A tyrosine on a strand of PurS, a subunit of phosphoribosylformylglycinamidine synthase, lies at the heart of this binding site, with a helix and loops nearby. The target comes from the Terrabacteria group, and the binder is a nanobody. Every structure here is a prediction, and every change in binding reflects a model's assessment of the interface, with nothing measured.

Target sequence: MEETFSVRVDVMLRQEINDPQGLAIANGLRELGYHEVSKVRAGKRIDLQLRAENAEDAITKADSMASSLLANLVIEDYSITLI

Starting nanobody: QVQLVESGGGSVQAGGSLRLSCAASGNTSIVKTLGWFRQAPGKEREGVAALYTRDGNTYYADSVKGRFTVSLDNAKNTVYLQMNSLKPEDTALYYCAAARGTYEGSWNFDRLYAYWGQGTQVTVSA

The predicted pose of the binder on its target:
Amino acid sequence: MEETFSVRVDVMLRQEINDPQGLAIANGLRELGYHEVSKVRAGKRIDLQLRAENAEDAITKADSMASSLLANLVIEDYSITLI
Amino acid sequence: QVQLVESGGGSVQAGGSLRLSCAASGNTSIVKTLGWFRQAPGKEREGVAALYTRDGNTYYADSVKGRFTVSLDNAKNTVYLQMNSLKPEDTALYYCAAARGTYEGSWNFDRLYAYWGQGTQVTVSA
Repeated sequence: MEETFSVRVDVMLRQEINDPQGLAIANGLRELGYHEVSKVRAGKRIDLQLRAENAEDAITKADSMASSLLANLVIEDYSITLI
Repeated sequence: QVQLVESGGGSVQAGGSLRLSCAASGNTSIVKTLGWFRQAPGKEREGVAALYTRDGNTYYADSVKGRFTVSLDNAKNTVYLQMNSLKPEDTALYYCAAARGTYEGSWNFDRLYAYWGQGTQVTVSA
């Protein structure tokens, strides 16, 4: 019997990849007076619902979706959390 | 696309130690979790230890906590499993495995690991 699971996929650029959005955010924060900021990294949080037999099946299906579509594995890392 | 080769298995008396090695080659940049699994005859394969390559966090099965240590040598693309205080119950075929993501709370699900070594036998005699 399948149940509905909520899964969170966090996608971030690999640490060695330049992050122009993170740099722009850091610069903007410093212009607003937050001079304690040295580094900002930005990414995507993707929350999705899916049907699966159990928690392991849900995470396995979400992993397939992440590696196939949600993350570009050449330049990004992803993390999966059951929520 | 990723190849994993285990070594370091063998026979040892209870209380002894072994260090397993797993050399990774190919497109290793996509590997985000490195794990060790084991399968004893007549049993299901079980997770032993895992390491996340991004932050170095490690995870262990309860049955091996305090006795086994997983570590990674990034320069050699080699993950190690140091096994101390070995017991006859640790006798199994040990596999190195690699996954493309990280999985909070779920490191031990073998279905998440896309790449597998051939295994190295560990035998612990009483």

Numbering runs sequentially along each chain, without an antibody scheme. That tyrosine is target Y78, and the nanobody's CDR3 pairs with its strand through backbone hydrogen bonds. CDR1 and CDR2 reach toward target R14 and D77. Each mutation is made in the nanobody, on the running best.

## G101W

Problem: What does G101W do in CDR3?

Solution: It underperforms badly in silico. The glycine only grazes target Y78, and with tryptophan the model cannot place the nanobody confidently. Position 101 adjoins the strand-pairing T102, so a bulky ring may disrupt that pairing.

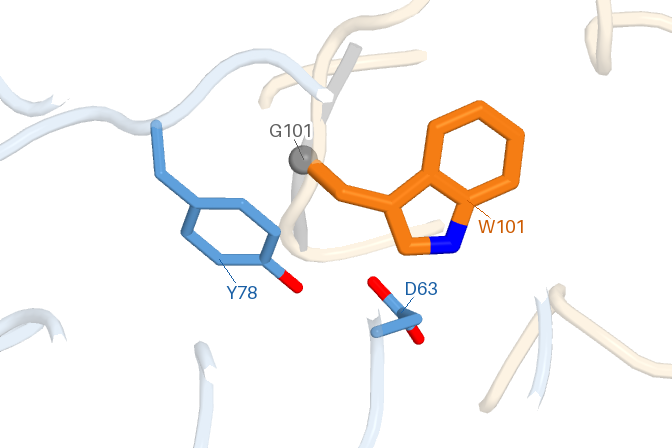
G101W laid onto the earlier pose near target D63 and Y78, with the old side chain gray, the new one orange and target residues blue. Here and below, any dashes link polar atoms that lie close in one sampled model; the text counts only contacts that most of the models share.

## L112I

Problem: How does L112I, later in CDR3, compare?

Solution: It ties the running best in silico. Leucine rests against I59, T60 and D63 on the target's helix, while isoleucine only brushes them. Snug packing here seems dispensable.

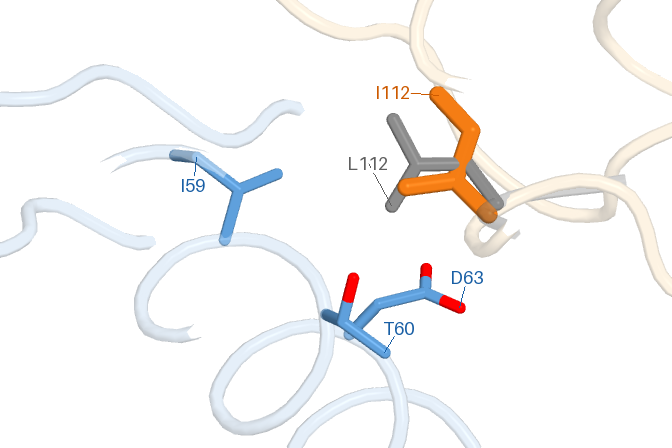
L112I beside target I59, T60 and D63.

## S29V

Problem: What happens with S29V in CDR1?

Solution: The mutant outperforms in silico and becomes the running best. Serine's hydrogen bond to target R14 gives way to valine packing, plausibly helped by arginine's long nonpolar stem. Binder I30 also meets target L73, and binder K32 and R54 gain hydrogen bonds to the backbones of target L73 and L13, respectively.

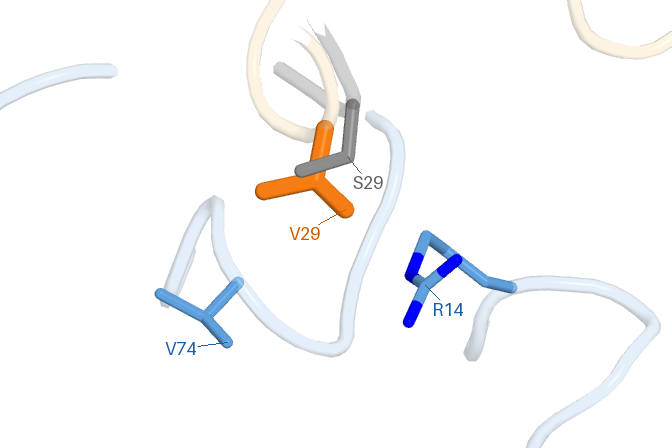
S29V with target R14 and V74.

## G101Y

Problem: How does G101Y fare with V29 in place?

Solution: It underperforms by a wide margin in silico. Glycine's faint contacts with target D63 and Y78 give way to an uncertain pose, suggesting that this ring is also hard to accommodate.

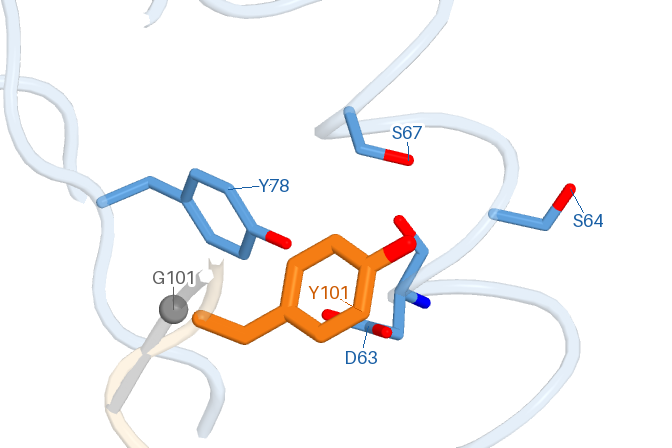
G101Y laid onto the earlier pose near target D63, S64, S67 and Y78.

## R54V

Problem: What does R54V change in CDR2?

Solution: Performance holds level in silico, so R54 stays. Arginine forms a salt bridge with target D77, lies against Q15 and hydrogen-bonds to the L13 backbone. Valine keeps only packing with D77, and binder K32 loses its bond to target L73. These losses don't explain the tie.

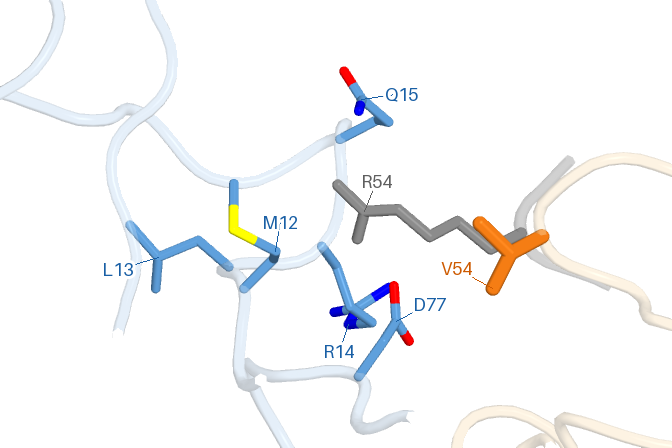
R54V among target M12, L13, R14, Q15 and D77.

## E104T

Problem: What follows from E104T in CDR3?

Solution: In silico it is a draw, and E104 remains. Both residues pair with the backbone of target I80 and lean on T81. Threonine adds a hydrogen bond to T81, and binder R111 meets target E56. The backbone pairing probably matters more than the side chain.

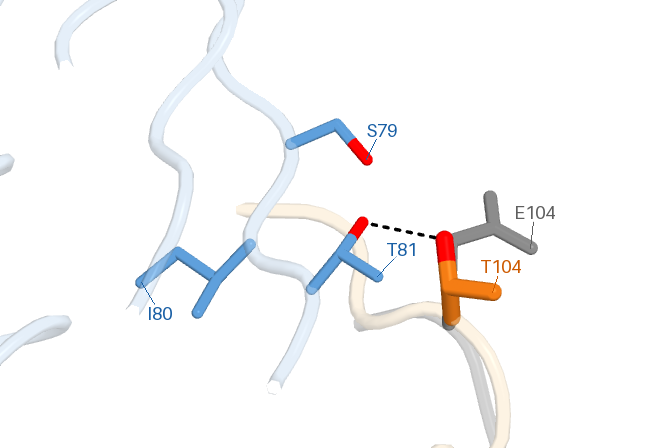
E104T alongside target S79, I80 and T81.

## R111S

Problem: How does R111S in CDR3 perform?

Solution: It matches the running best in silico and is not kept. Arginine's salt bridge with target D57 and packing against T60 become serine hydrogen bonds to E56 and T60, while binder K32 loses its bond to target L73. One set of polar contacts may substitute for another.

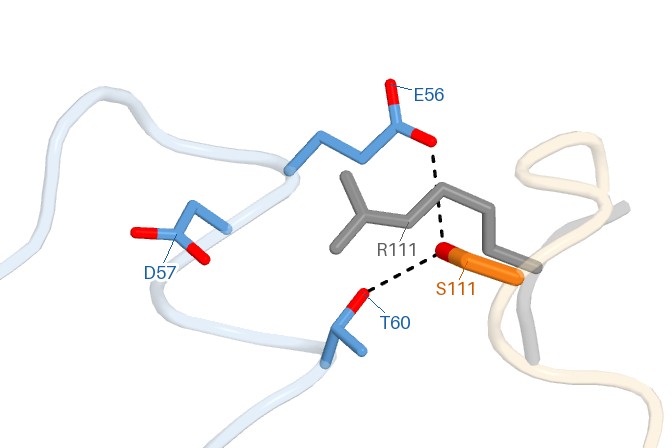
R111S near target E56, D57 and T60.

## R100W

Problem: What comes of R100W, early in CDR3?

Solution: This mutant underperforms severely in silico. Arginine lies against target S67 and L73, whereas tryptophan leaves the pose unresolved. A broad, rigid ring may not fit where a flexible chain does.

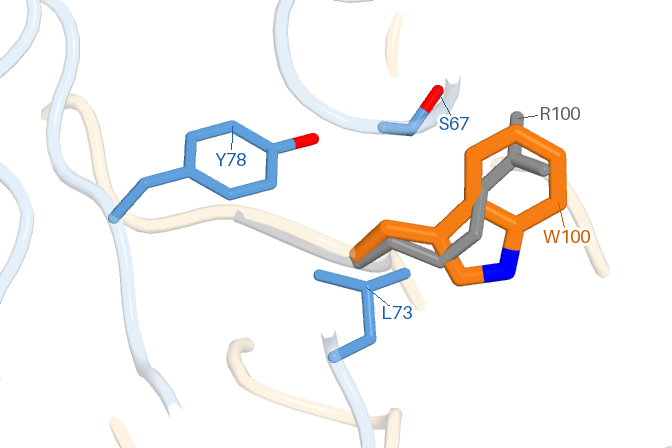
R100W laid onto the earlier pose near target S67, L73 and Y78.

## L112V

Problem: Where does L112V land?

Solution: It comes out even in silico, and leucine stays. Valine retains packing with target D63 but gives up I59 and T60. As with isoleucine, lighter contact with the helix appears to be tolerated.

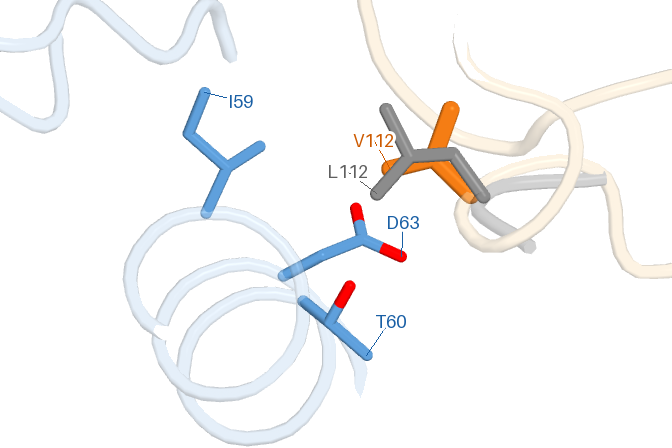
L112V facing target I59, T60 and D63.

## G101R

Problem: What does G101R bring to CDR3?

Solution: It heavily underperforms in silico. Arginine could in principle pair with target D63, which glycine skims along with Y78, but no reliable pose emerges. The difficulty evidently extends beyond aromatic rings.

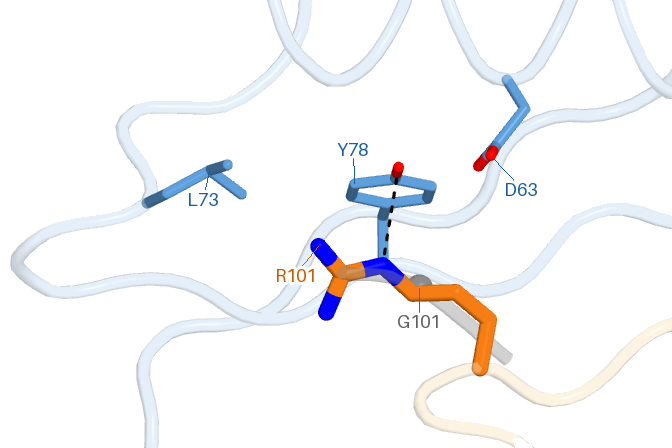
G101R with target D63, L73 and Y78.

## I30P

Problem: How does I30P affect CDR1?

Solution: The mutant underperforms in silico. Proline contacts target L73 just as isoleucine does, but binder K32 loses its bond to that residue's backbone, and binder R100 leaves target S67. Proline's constrained backbone may reshape the loop.

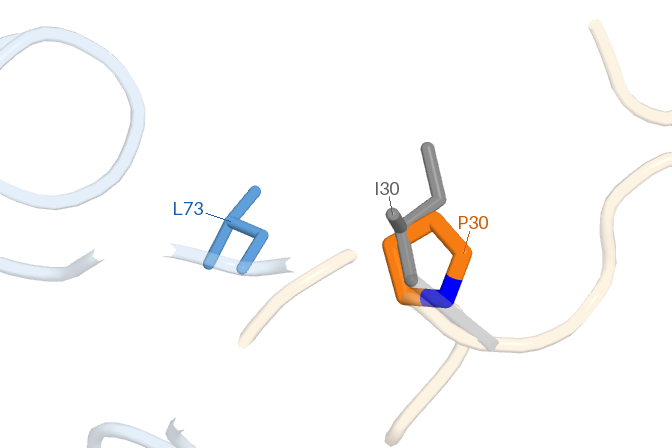
I30P next to target L73.

## G101P

Problem: And what about G101P?

Solution: It greatly underperforms in silico. Proline presses on target Y78, which glycine hardly reaches. Binder R100 gains a hydrogen bond to the target L73 backbone, and binder Y103 meets target I59. However, CDR1 loses its packing with target R14 and L73, along with the like-charge approach of binder K32 to R14. The local gains seem to come with a shifted fit.

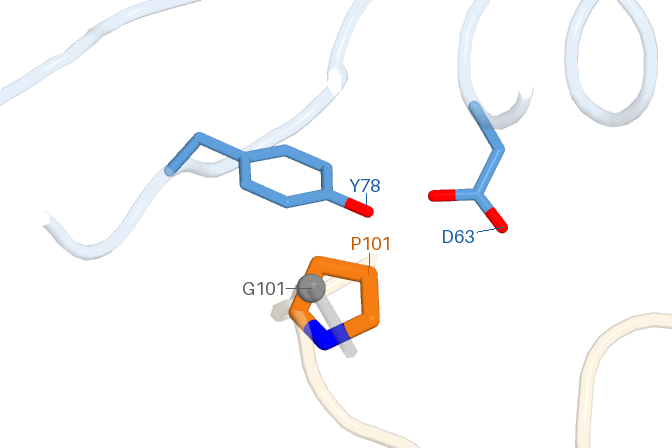
G101P near target D63 and Y78.

## S106F

Problem: What is the effect of S106F in CDR3?

Solution: It outperforms in silico and is carried forward. Serine scarcely reaches target I59, but phenylalanine nestles against E56, I59 and L82, probably covering a nonpolar patch between helix and strand. Binder Y103 also gains contact with I59. Binder D110 no longer sits close to the like-charged target E56, which may help, while binder R111 loses its contacts with target D57 and T60.

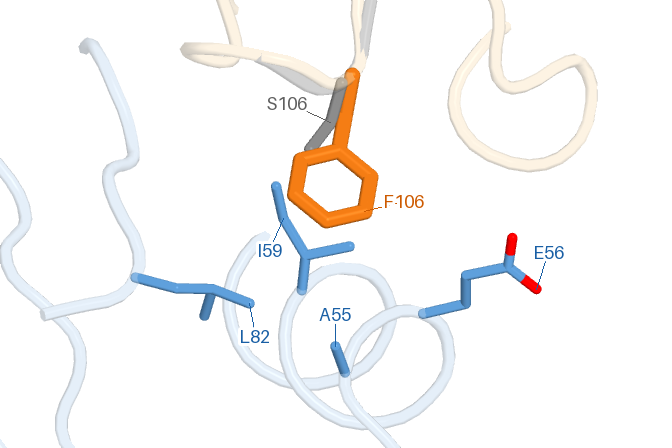
S106F among target A55, E56, I59 and L82.

## G101Y with F106

Problem: How does G101Y behave on the new running best?

Solution: Again it underperforms drastically in silico. Glycine's light touch on target Y78 is replaced by a pose the model cannot settle. Taken together, the substitutions suggest that position 101 needs glycine's small size, its backbone freedom, or both.

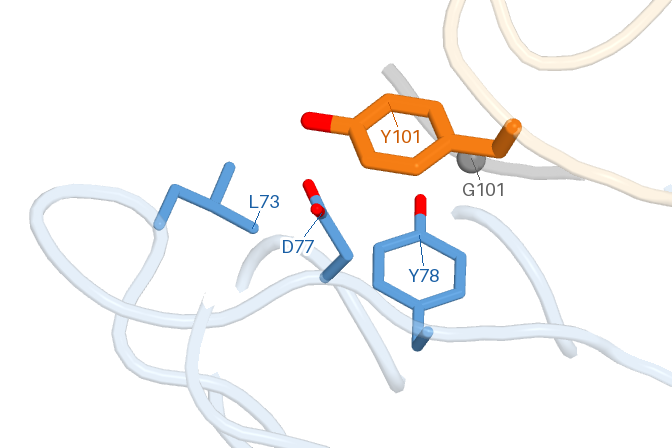
G101Y with target L73, D77 and Y78.

## V29S

Problem: What happens when V29S restores the original serine?

Solution: The reversion underperforms in silico, so valine stays. Packing against target R14 dwindles to a graze, and binder K32 loses a hydrogen bond to the target E76 backbone. Valine thus appears useful with or without F106.

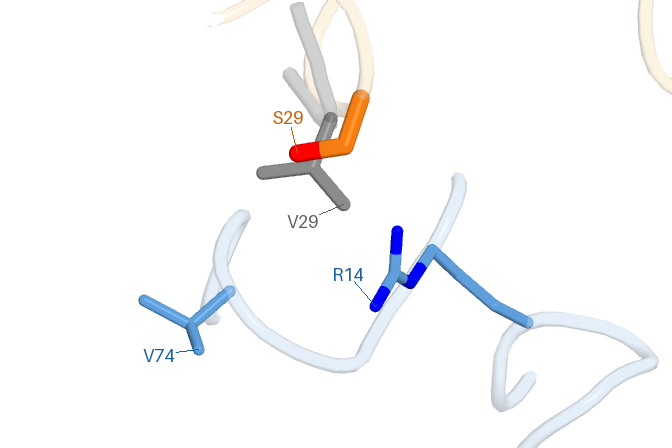
V29S beside target R14 and V74.

## T53I

Problem: What does T53I do in CDR2?

Solution: It outperforms in silico and becomes the running best. Neither threonine nor isoleucine makes a lasting contact with the target, so the contacts don't explain the gain.

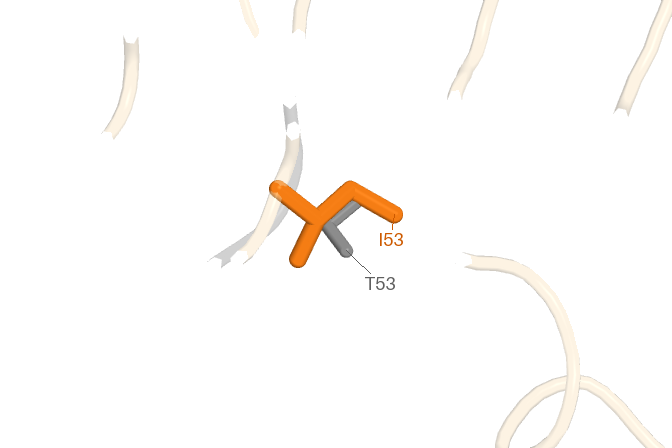
T53I, with no target residue close enough to be drawn.

## What the target wants

The overall best, S29V/T53I/S106F, far outperforms the starting nanobody in silico and has a confidently predicted interface.

Final sequence: QVQLVESGGGSVQAGGSLRLSCAASGNTVIVKTLGWFRQAPGKEREGVAALYIRDGNTYYADSVKGRFTVSLDNAKNTVYLQMNSLKPEDTALYYCAAARGTYEGFWNFDRLYAYWGQGTQVTVSA

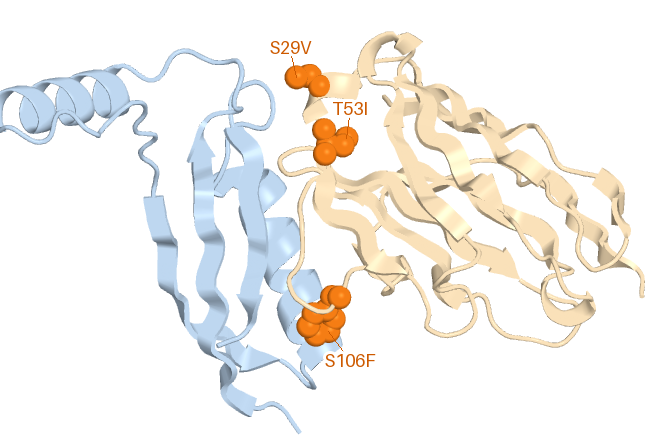
The final complex, with the target pale blue, the binder pale orange and side chains that differ from the start as orange spheres.

The predictions favor a CDR3 that pairs with the target's strand, through binder T102 and E104 bonding to the backbone at target Y78 and I80. Beside them, binder Y103 hydrogen-bonds to target D63, and an aromatic ring at binder 106 covers target I59 and L82. In CDR1, they favor nonpolar V29 against target R14 and I30 against L73, while binder K32 forms a salt bridge with target D77. Isoleucine is preferred to threonine at binder 53, for reasons that remain unclear.

Binder positions 54, 104, 111 and 112 tolerate the substitutions tried, even when salt bridges or packing are lost. The predictions argue against serine at 29, proline at 30 and, most strongly, tryptophan at 100 or replacing the glycine at 101.